The target was a bacterial toxin, or possibly one domain of it, with this sequence: MDFVEARALWLDEKRLVVPLETTSEERYIMIAQLRGKCWSAVYTYRNDRLRIISVRRSRDKERHRYEDDKR

The binding site combined a helix near the toxin's N terminus, the loop following it, and nearby strands and loops. The starting binder was a 119-residue nanobody: EVQLVESGGGLVKPGGSLRLSCAASGFTVSTGIAFWFRQAPGKEREFVSAIFSDGETYYADSVKGRFTISRDNAKNSLYLQMNSLRAEDTAVYYCVTDVRIDGRDGRYWGQGTLVTVSS

Predicted structure:
Amino acid sequence: MDFVEARALWLDEKRLVVPLETTSEERYIMIAQLRGKCWSAVYTYRNDRLRIISVRRSRDKERHRYEDDKR
Amino acid sequence: EVQLVESGGGLVKPGGSLRLSCAASGFTVSTGIAFWFRQAPGKEREFVSAIFSDGETYYADSVKGRFTISRDNAKNSLYLQMNSLRAEDTAVYYCVTDVRIDGRDGRYWGQGTLVTVSS
Repeated sequence: MDFVEARALWLDEKRLVVPLETTSEERYIMIAQLRGKCWSAVYTYRNDRLRIISVRRSRDKERHRYEDDKR
Repeated sequence: EVQLVESGGGLVKPGGSLRLSCAASGFTVSTGIAFWFRQAPGKEREFVSAIFSDGETYYADSVKGRFTISRDNAKNSLYLQMNSLRAEDTAVYYCVTDVRIDGRDGRYWGQGTLVTVSS
């Protein structure tokens, strides 16, 4: 998935965000659904702007976490 | 305190137009991602439109060509211009933002404004 397409993951009303601790900046993993598939995106904010670092298919545990979080 | 206040909803005939406004306070609207979502009676909330901090916009297929999202950074406000309205556009429309406040990323919702499209 290219990073332009990855912005579509933010359109998921039910997305789940988990903060990650790093050495120099806060990062987040977002678990979201797009076109029937579950994706995990790592992102941060730089200069108060969203920056996508990587996107991949969600692992089974990540997908189950998303599916269990029905809020 | 983060606050999003929608306005501009009302009753309009099919084919008509409305402009929704969302006044933001407690954060700068241009630093996050801003959205419109809607919820029709008896249905789940659905995505309508988004504008990212760099100005890139997205639309649900059902509204493309009819709705336009925009942002006025000087007024710290978000807008949705709705043209060629249809009965199926009847819903409560929500202003929504993803923004980092005090080191926490969060999704914040307004109270909603009702749009009714009916003859």

All structures and binding effects described here were predicted by computation, and none was measured experimentally. Residues are numbered sequentially along each chain, not by an antibody scheme, and every substitution was in the nanobody.

In the starting model, nanobody I33, F35, F47 and Y58 covered the W10/L11 patch of the toxin helix, while D54 and E56 formed salt bridges with toxin R7. The framework met toxin E13 and K14, and CDR3 extended to toxin R15, Y28, Y43 and Y45.

## Candidate 1: D105W

D105W, in CDR3, was expected to give a weaker binder than the starting design. The aspartate had rested against toxin Y28 and Y45 and hydrogen-bonded to Y43 and Y45. Tryptophan cannot accept those bonds as a carboxylate does, a possible reason why no reliable complex emerged.

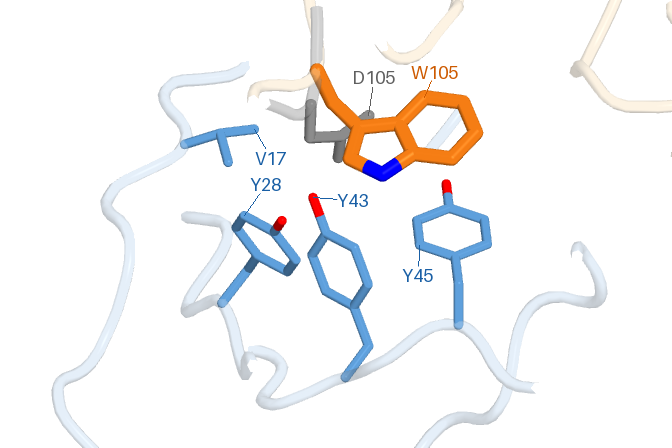
D105W is shown with the old side chain in gray, the new one in orange, and toxin V17, Y28, Y43 and Y45 in blue. Each close-up shows one of several predicted models, with close polar atoms joined by dashes; only those that persist from model to model count as bonds in the text.

## Candidate 2: R104A

The neighboring substitution R104A also gave a weaker predicted binder. The arginine had only grazed toxin Y28, and the alanine variant could not be placed with confidence. So marginal a contact did not explain the loss.

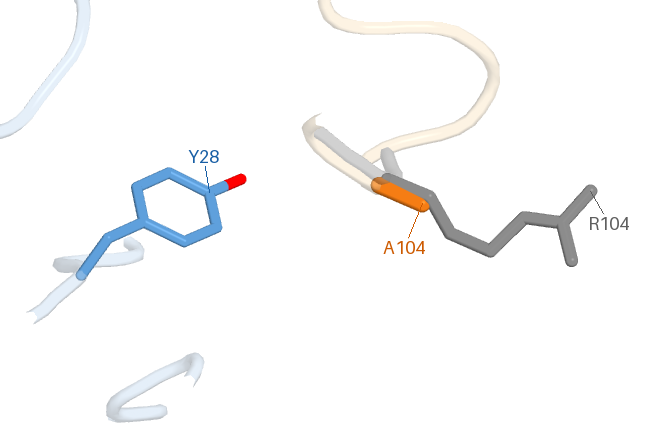
R104A is shown with toxin Y28.

## Candidate 3: S53N

With S53N in CDR2, the nanobody was expected to bind about as well as before. Serine had brushed toxin R49, whereas asparagine brushed D48 and L50. Neither engaged the toxin appreciably, and serine was retained.

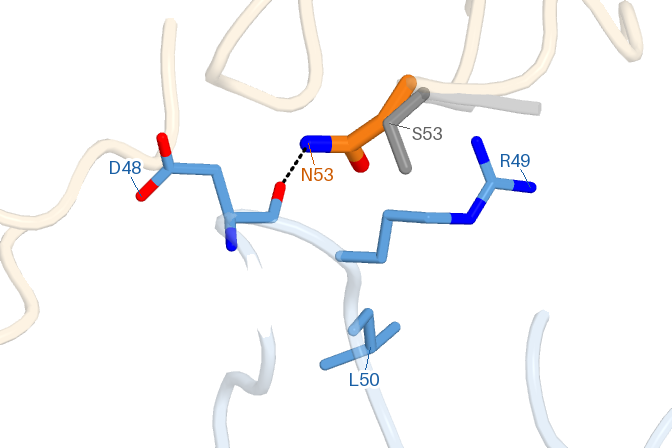
S53N appears with toxin D48, R49 and L50.

## Candidate 4: F35D

The CDR1 variant F35D was expected to be a far weaker binder. Phenylalanine had lain against toxin W10 and L11, and the variant lacked a dependable binding mode. A small, charged side chain probably left this hydrophobic patch poorly covered and would have been costly to bury.

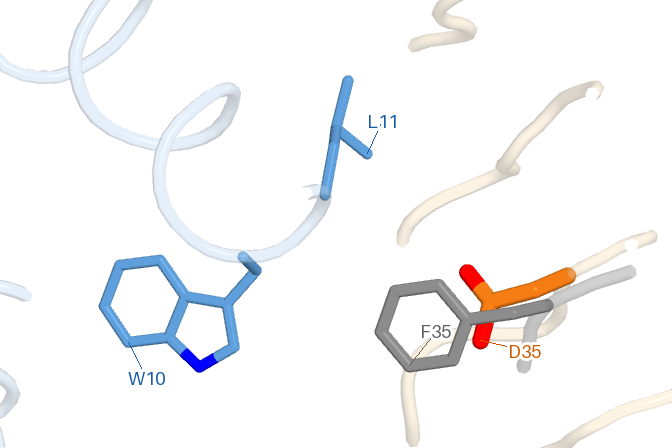
F35D is shown with toxin W10 and L11.

## Candidate 5: F52V

F52V, in CDR2, yielded a weaker predicted binder, so the starting design still led. The ring had leaned on toxin R7, while valine's contacts remained uncertain. The shorter side chain may have lacked the reach and flat surface needed to lie alongside an arginine.

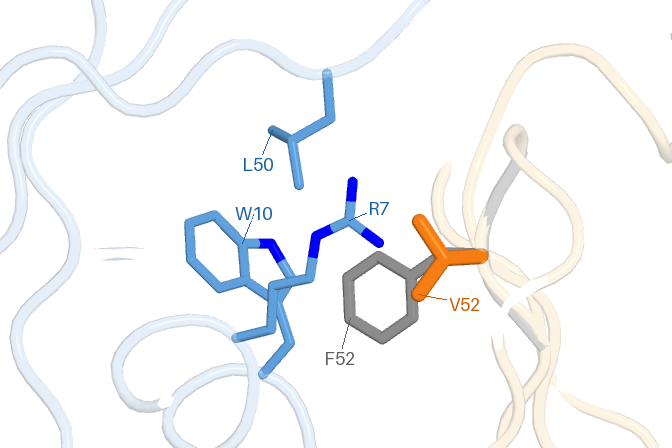
F52V is overlaid on the earlier pose, with toxin R7, W10 and L50.

## Candidate 6: R100V

R100V, in CDR3, was expected to make a far stronger binder and became the best design so far. Both side chains contacted toxin Y45. Elsewhere, nanobody F52 gained contact with toxin W10 and S53 gained a hydrogen bond to the toxin D48 backbone, although F35 lost contact with toxin L11. Compact, nonpolar valine plausibly met the tyrosine without the cost of confining a long, charged side chain, allowing CDR2 to settle closer.

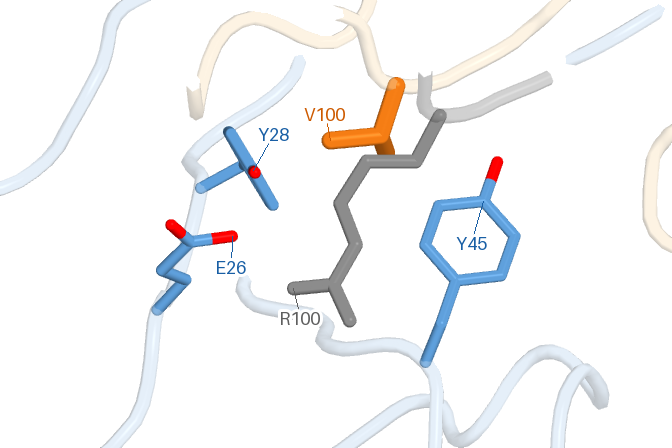
R100V is shown with toxin E26, Y28 and Y45.

## Candidate 7: R107E

Adding R107E to the R100V design produced a far weaker predicted binder. This CDR3 arginine had hydrogen-bonded to the backbone of toxin W10 and D12 while lying against the like-charged R15. Glutamate would relieve that repulsion but cannot donate the hydrogen bonds, which apparently mattered more. No credible complex was obtained.

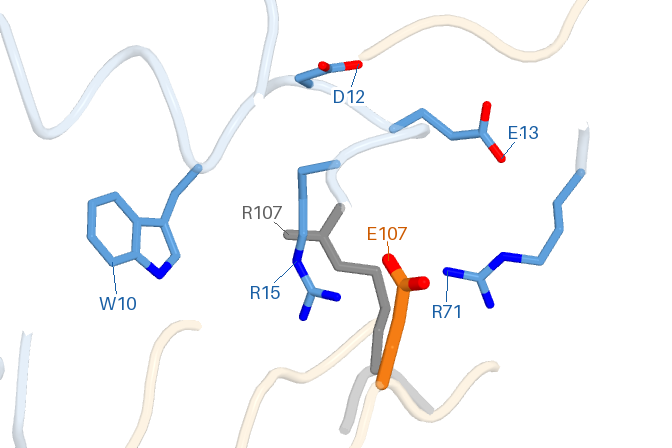
R107E is overlaid on the earlier pose, with toxin W10, D12, E13 and R15.

## Candidate 8: F52N

The F52N variant was expected to be a much weaker binder than the R100V design. Phenylalanine had spanned toxin R7, W10 and L50. With asparagine, the nanobody docked differently, and the new residue touched toxin L16 and hydrogen-bonded to the V17 backbone. The ring therefore seemed to help anchor the original orientation.

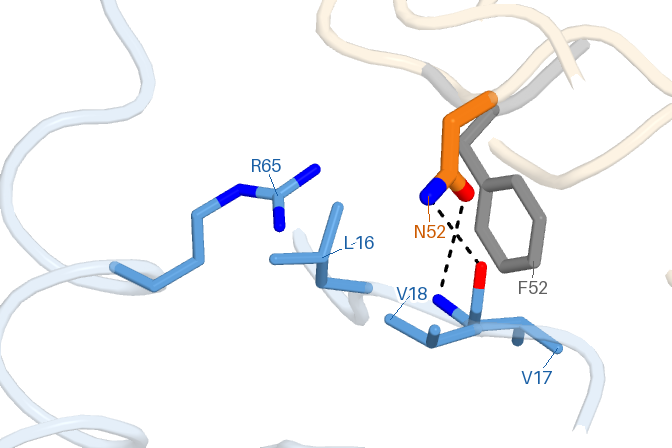
F52N is shown with the designs superimposed, beside toxin L16, V17, V18 and R65.

## Candidate 9: Y58R

A stronger binder was expected from Y58R, in CDR2, making Y58R/R100V the best design so far. Tyrosine had contacted toxin R7 and L11. Arginine kept the L11 contact and hydrogen-bonded to the backbone of toxin V4, while nanobody D54 gained contact with toxin R49. Arginine probably suited this helix because its stem could rest on leucine while its tip reached a carbonyl.

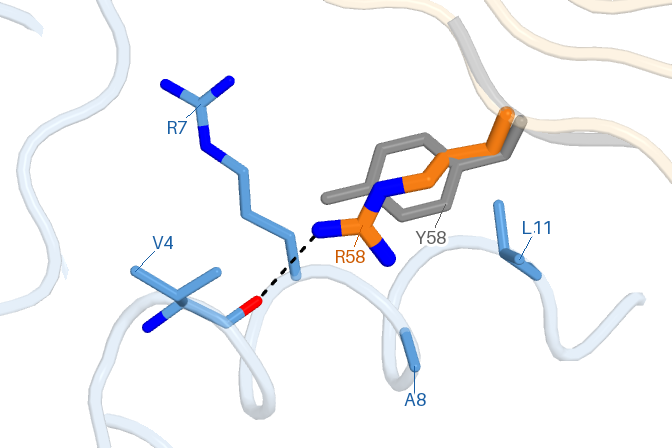
Y58R appears with toxin V4, R7, A8 and L11.

## Candidate 10: F52R

F52R was expected to turn Y58R/R100V into a far weaker binder. No trustworthy arrangement replaced the ring's contacts with toxin R7, W10 and L50. As with valine and asparagine, loss of the aromatic surface was a likely cause, perhaps compounded here by positive charge beside R7.

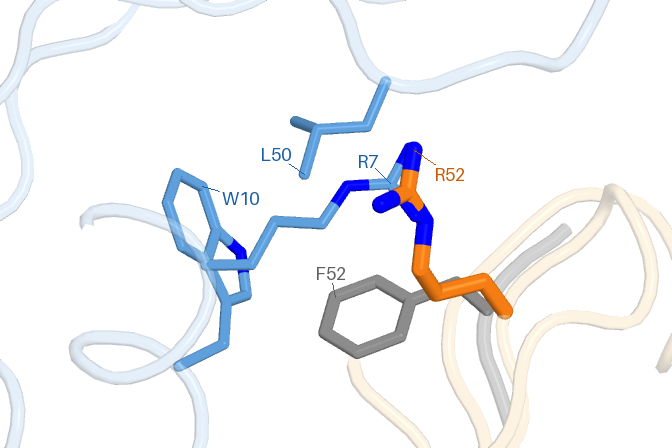
F52R is overlaid on the earlier pose, with toxin R7, W10 and L50.

## Candidate 11: S53G

S53G left predicted binding essentially unchanged and was not kept. Glycine gave up serine's hydrogen bond to the toxin D48 backbone and only skimmed that residue, suggesting that the bond contributed little.

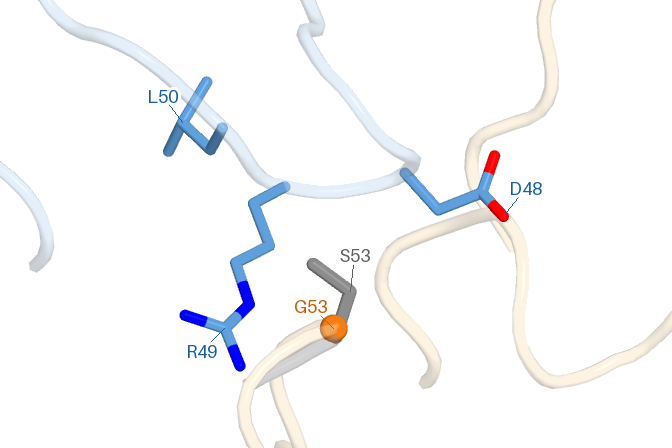
S53G is shown with toxin D48, R49 and L50.

## Candidate 12: R107E

Applied to Y58R/R100V, R107E was again expected to give a far weaker binder. The arginine had still bonded to the backbone of toxin W10 and D12, and the variant again had no well-defined placement. The added bond from nanobody R58 evidently could not compensate.

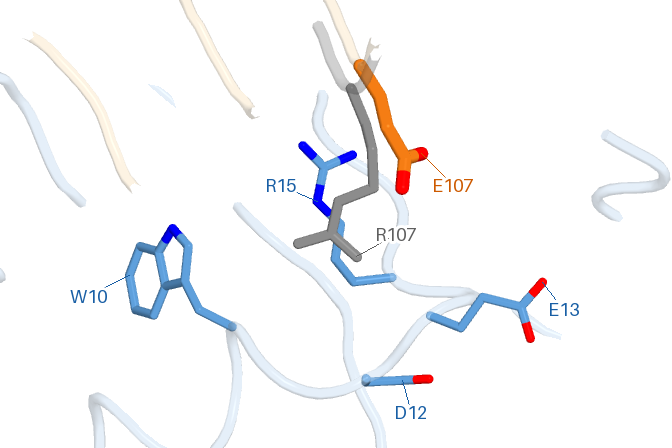
R107E is overlaid on the earlier pose, beside toxin W10, D12, E13 and R15.

## Candidate 13: S53N

In the Y58R/R100V background, S53N gave a comparable predicted binder and was not carried forward. Asparagine preserved the bond to the toxin D48 backbone and pressed against D48 and R49. However, nanobody T31 and D54 lost their respective contacts with those residues, so the changes may have cancelled out.

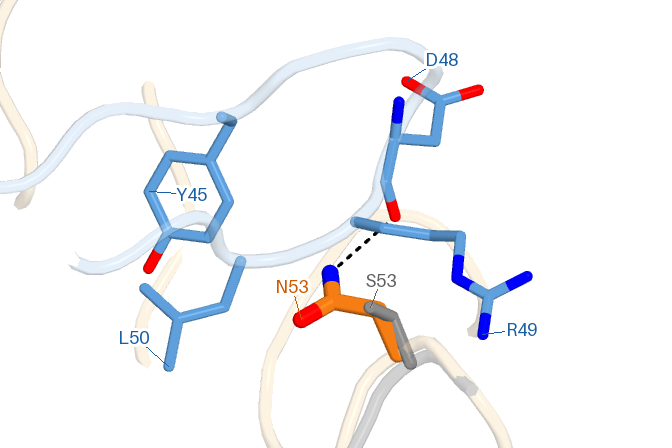
S53N appears with toxin Y45, D48, R49 and L50.

## Candidate 14: D54Q

A far weaker binder was expected from D54Q, in CDR2. Aspartate had formed a salt bridge with toxin R7 and touched R49. The variant adopted another orientation, with glutamine contacting toxin L16 and R65 and hydrogen-bonding to R65 and D69. The charge pair had probably helped hold CDR2 at the original site.

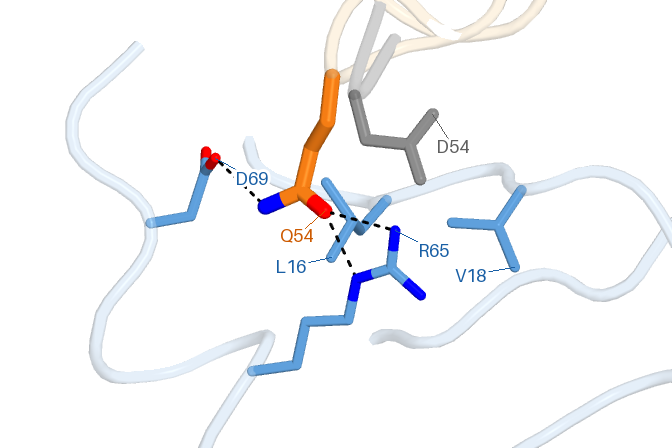
D54Q is shown with the designs superimposed, beside toxin L16, V18, R65 and D69.

## Candidate 15: G103V

G103V, in CDR3, gave a much weaker predicted binder. The glycine backbone had hydrogen-bonded to toxin Y28, whereas the variant could not be positioned reliably. Branched valine may have crowded the loop or disfavored the conformation that presented this bond.

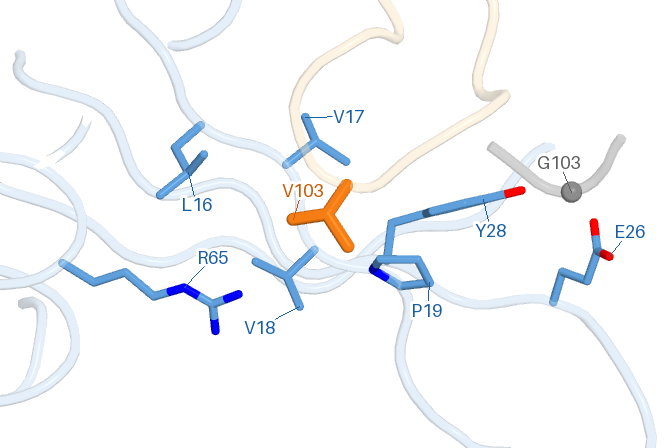
G103V is overlaid on the earlier pose, with toxin residues including V17, P19, E26 and Y28.

## Candidate 16: E56Y

The CDR2 variant E56Y was expected to be a weaker binder. Tyrosine stayed against toxin R7 but could not maintain glutamate's salt bridge, and nanobody R58 lost its bond to the toxin V4 backbone. Charge appeared more useful here than aromatic contact.

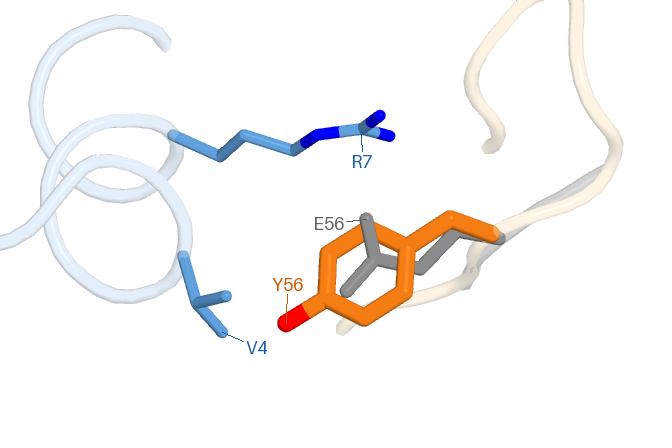
E56Y is shown with toxin V4 and R7.

## Candidate 17: R107L

With R107L, the nanobody was expected to be a far weaker binder. No convincing complex was found for leucine, whose side chain cannot replace arginine's bonds to the backbone of toxin W10 and D12. Because neutral and acidic replacements both fared poorly, those lost bonds were a plausible common cause.

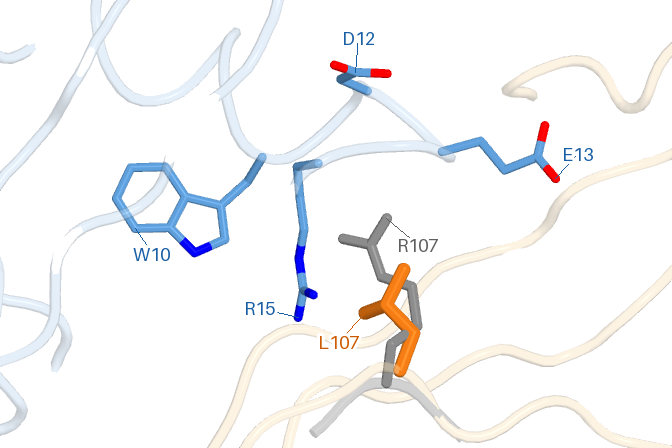
R107L is overlaid on the earlier pose, with toxin W10, D12, E13 and R15.

## Candidate 18: S53E

S53E was expected to give a stronger binder than Y58R/R100V and was retained. In place of serine's bond to toxin D48, glutamate formed a salt bridge with toxin R7, contacted R49 and L50, and hydrogen-bonded to the L50 backbone. Nanobody F35 and F52 gained contact with toxin L11, while D105 lost both its hydrogen bond and its packing with toxin Y45. Since glycine and asparagine had made little difference, glutamate's charge and reach probably supplied the advantage.

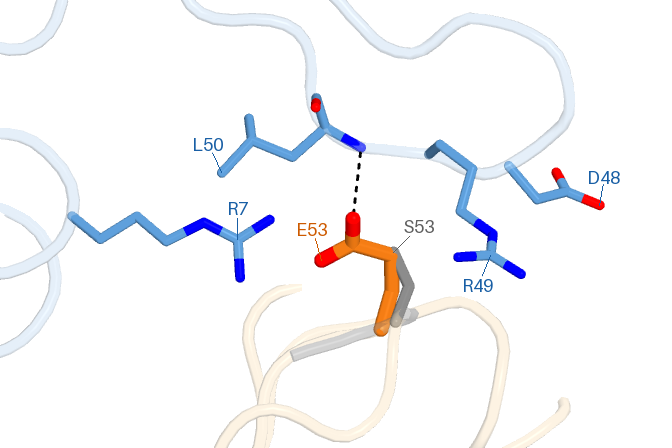
S53E appears with toxin R7, D48, R49 and L50.

## Final design and target preferences

The best design overall, S53E/Y58R/R100V, had a confidently modelled interface and was expected to be a far stronger binder than the start. Its sequence was: EVQLVESGGGLVKPGGSLRLSCAASGFTVSTGIAFWFRQAPGKEREFVSAIFEDGETRYADSVKGRFTISRDNAKNSLYLQMNSLRAEDTAVYYCVTDVVIDGRDGRYWGQGTLVTVSS

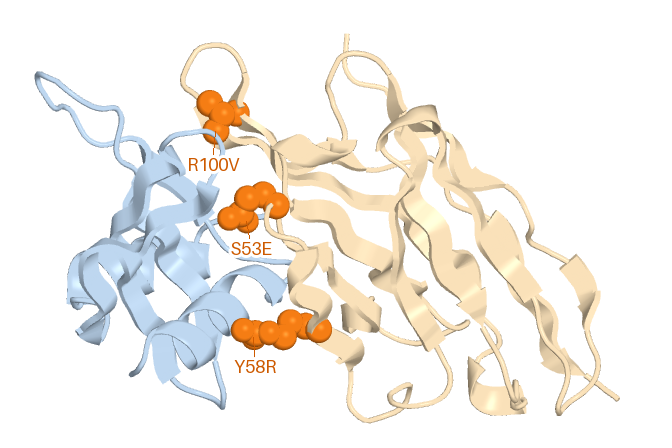
The final complex is shown with the toxin in pale blue, the nanobody in pale orange, and the S53E/Y58R/R100V side chains as orange spheres.

The predictions favored aromatic residues at nanobody positions 35 and 52 over toxin W10 and L11, together with acidic residues at 53, 54 and 56 around toxin R7. They favored arginine at 58 and 107, where it could donate hydrogen bonds to the toxin backbone. Facing the toxin's tyrosines, they preferred compact, nonpolar valine at 100, glycine at 103 and aspartate at 105. Arginine was also preferred to alanine at 104, for unclear reasons.

They disfavored placing charge on the hydrophobic patch, removing the ring at 52, neutralizing the acids facing toxin R7, and adding bulk at 103 or 105. They also argued against giving up nanobody R107, whose backbone contacts appeared to outweigh the nearby like charge.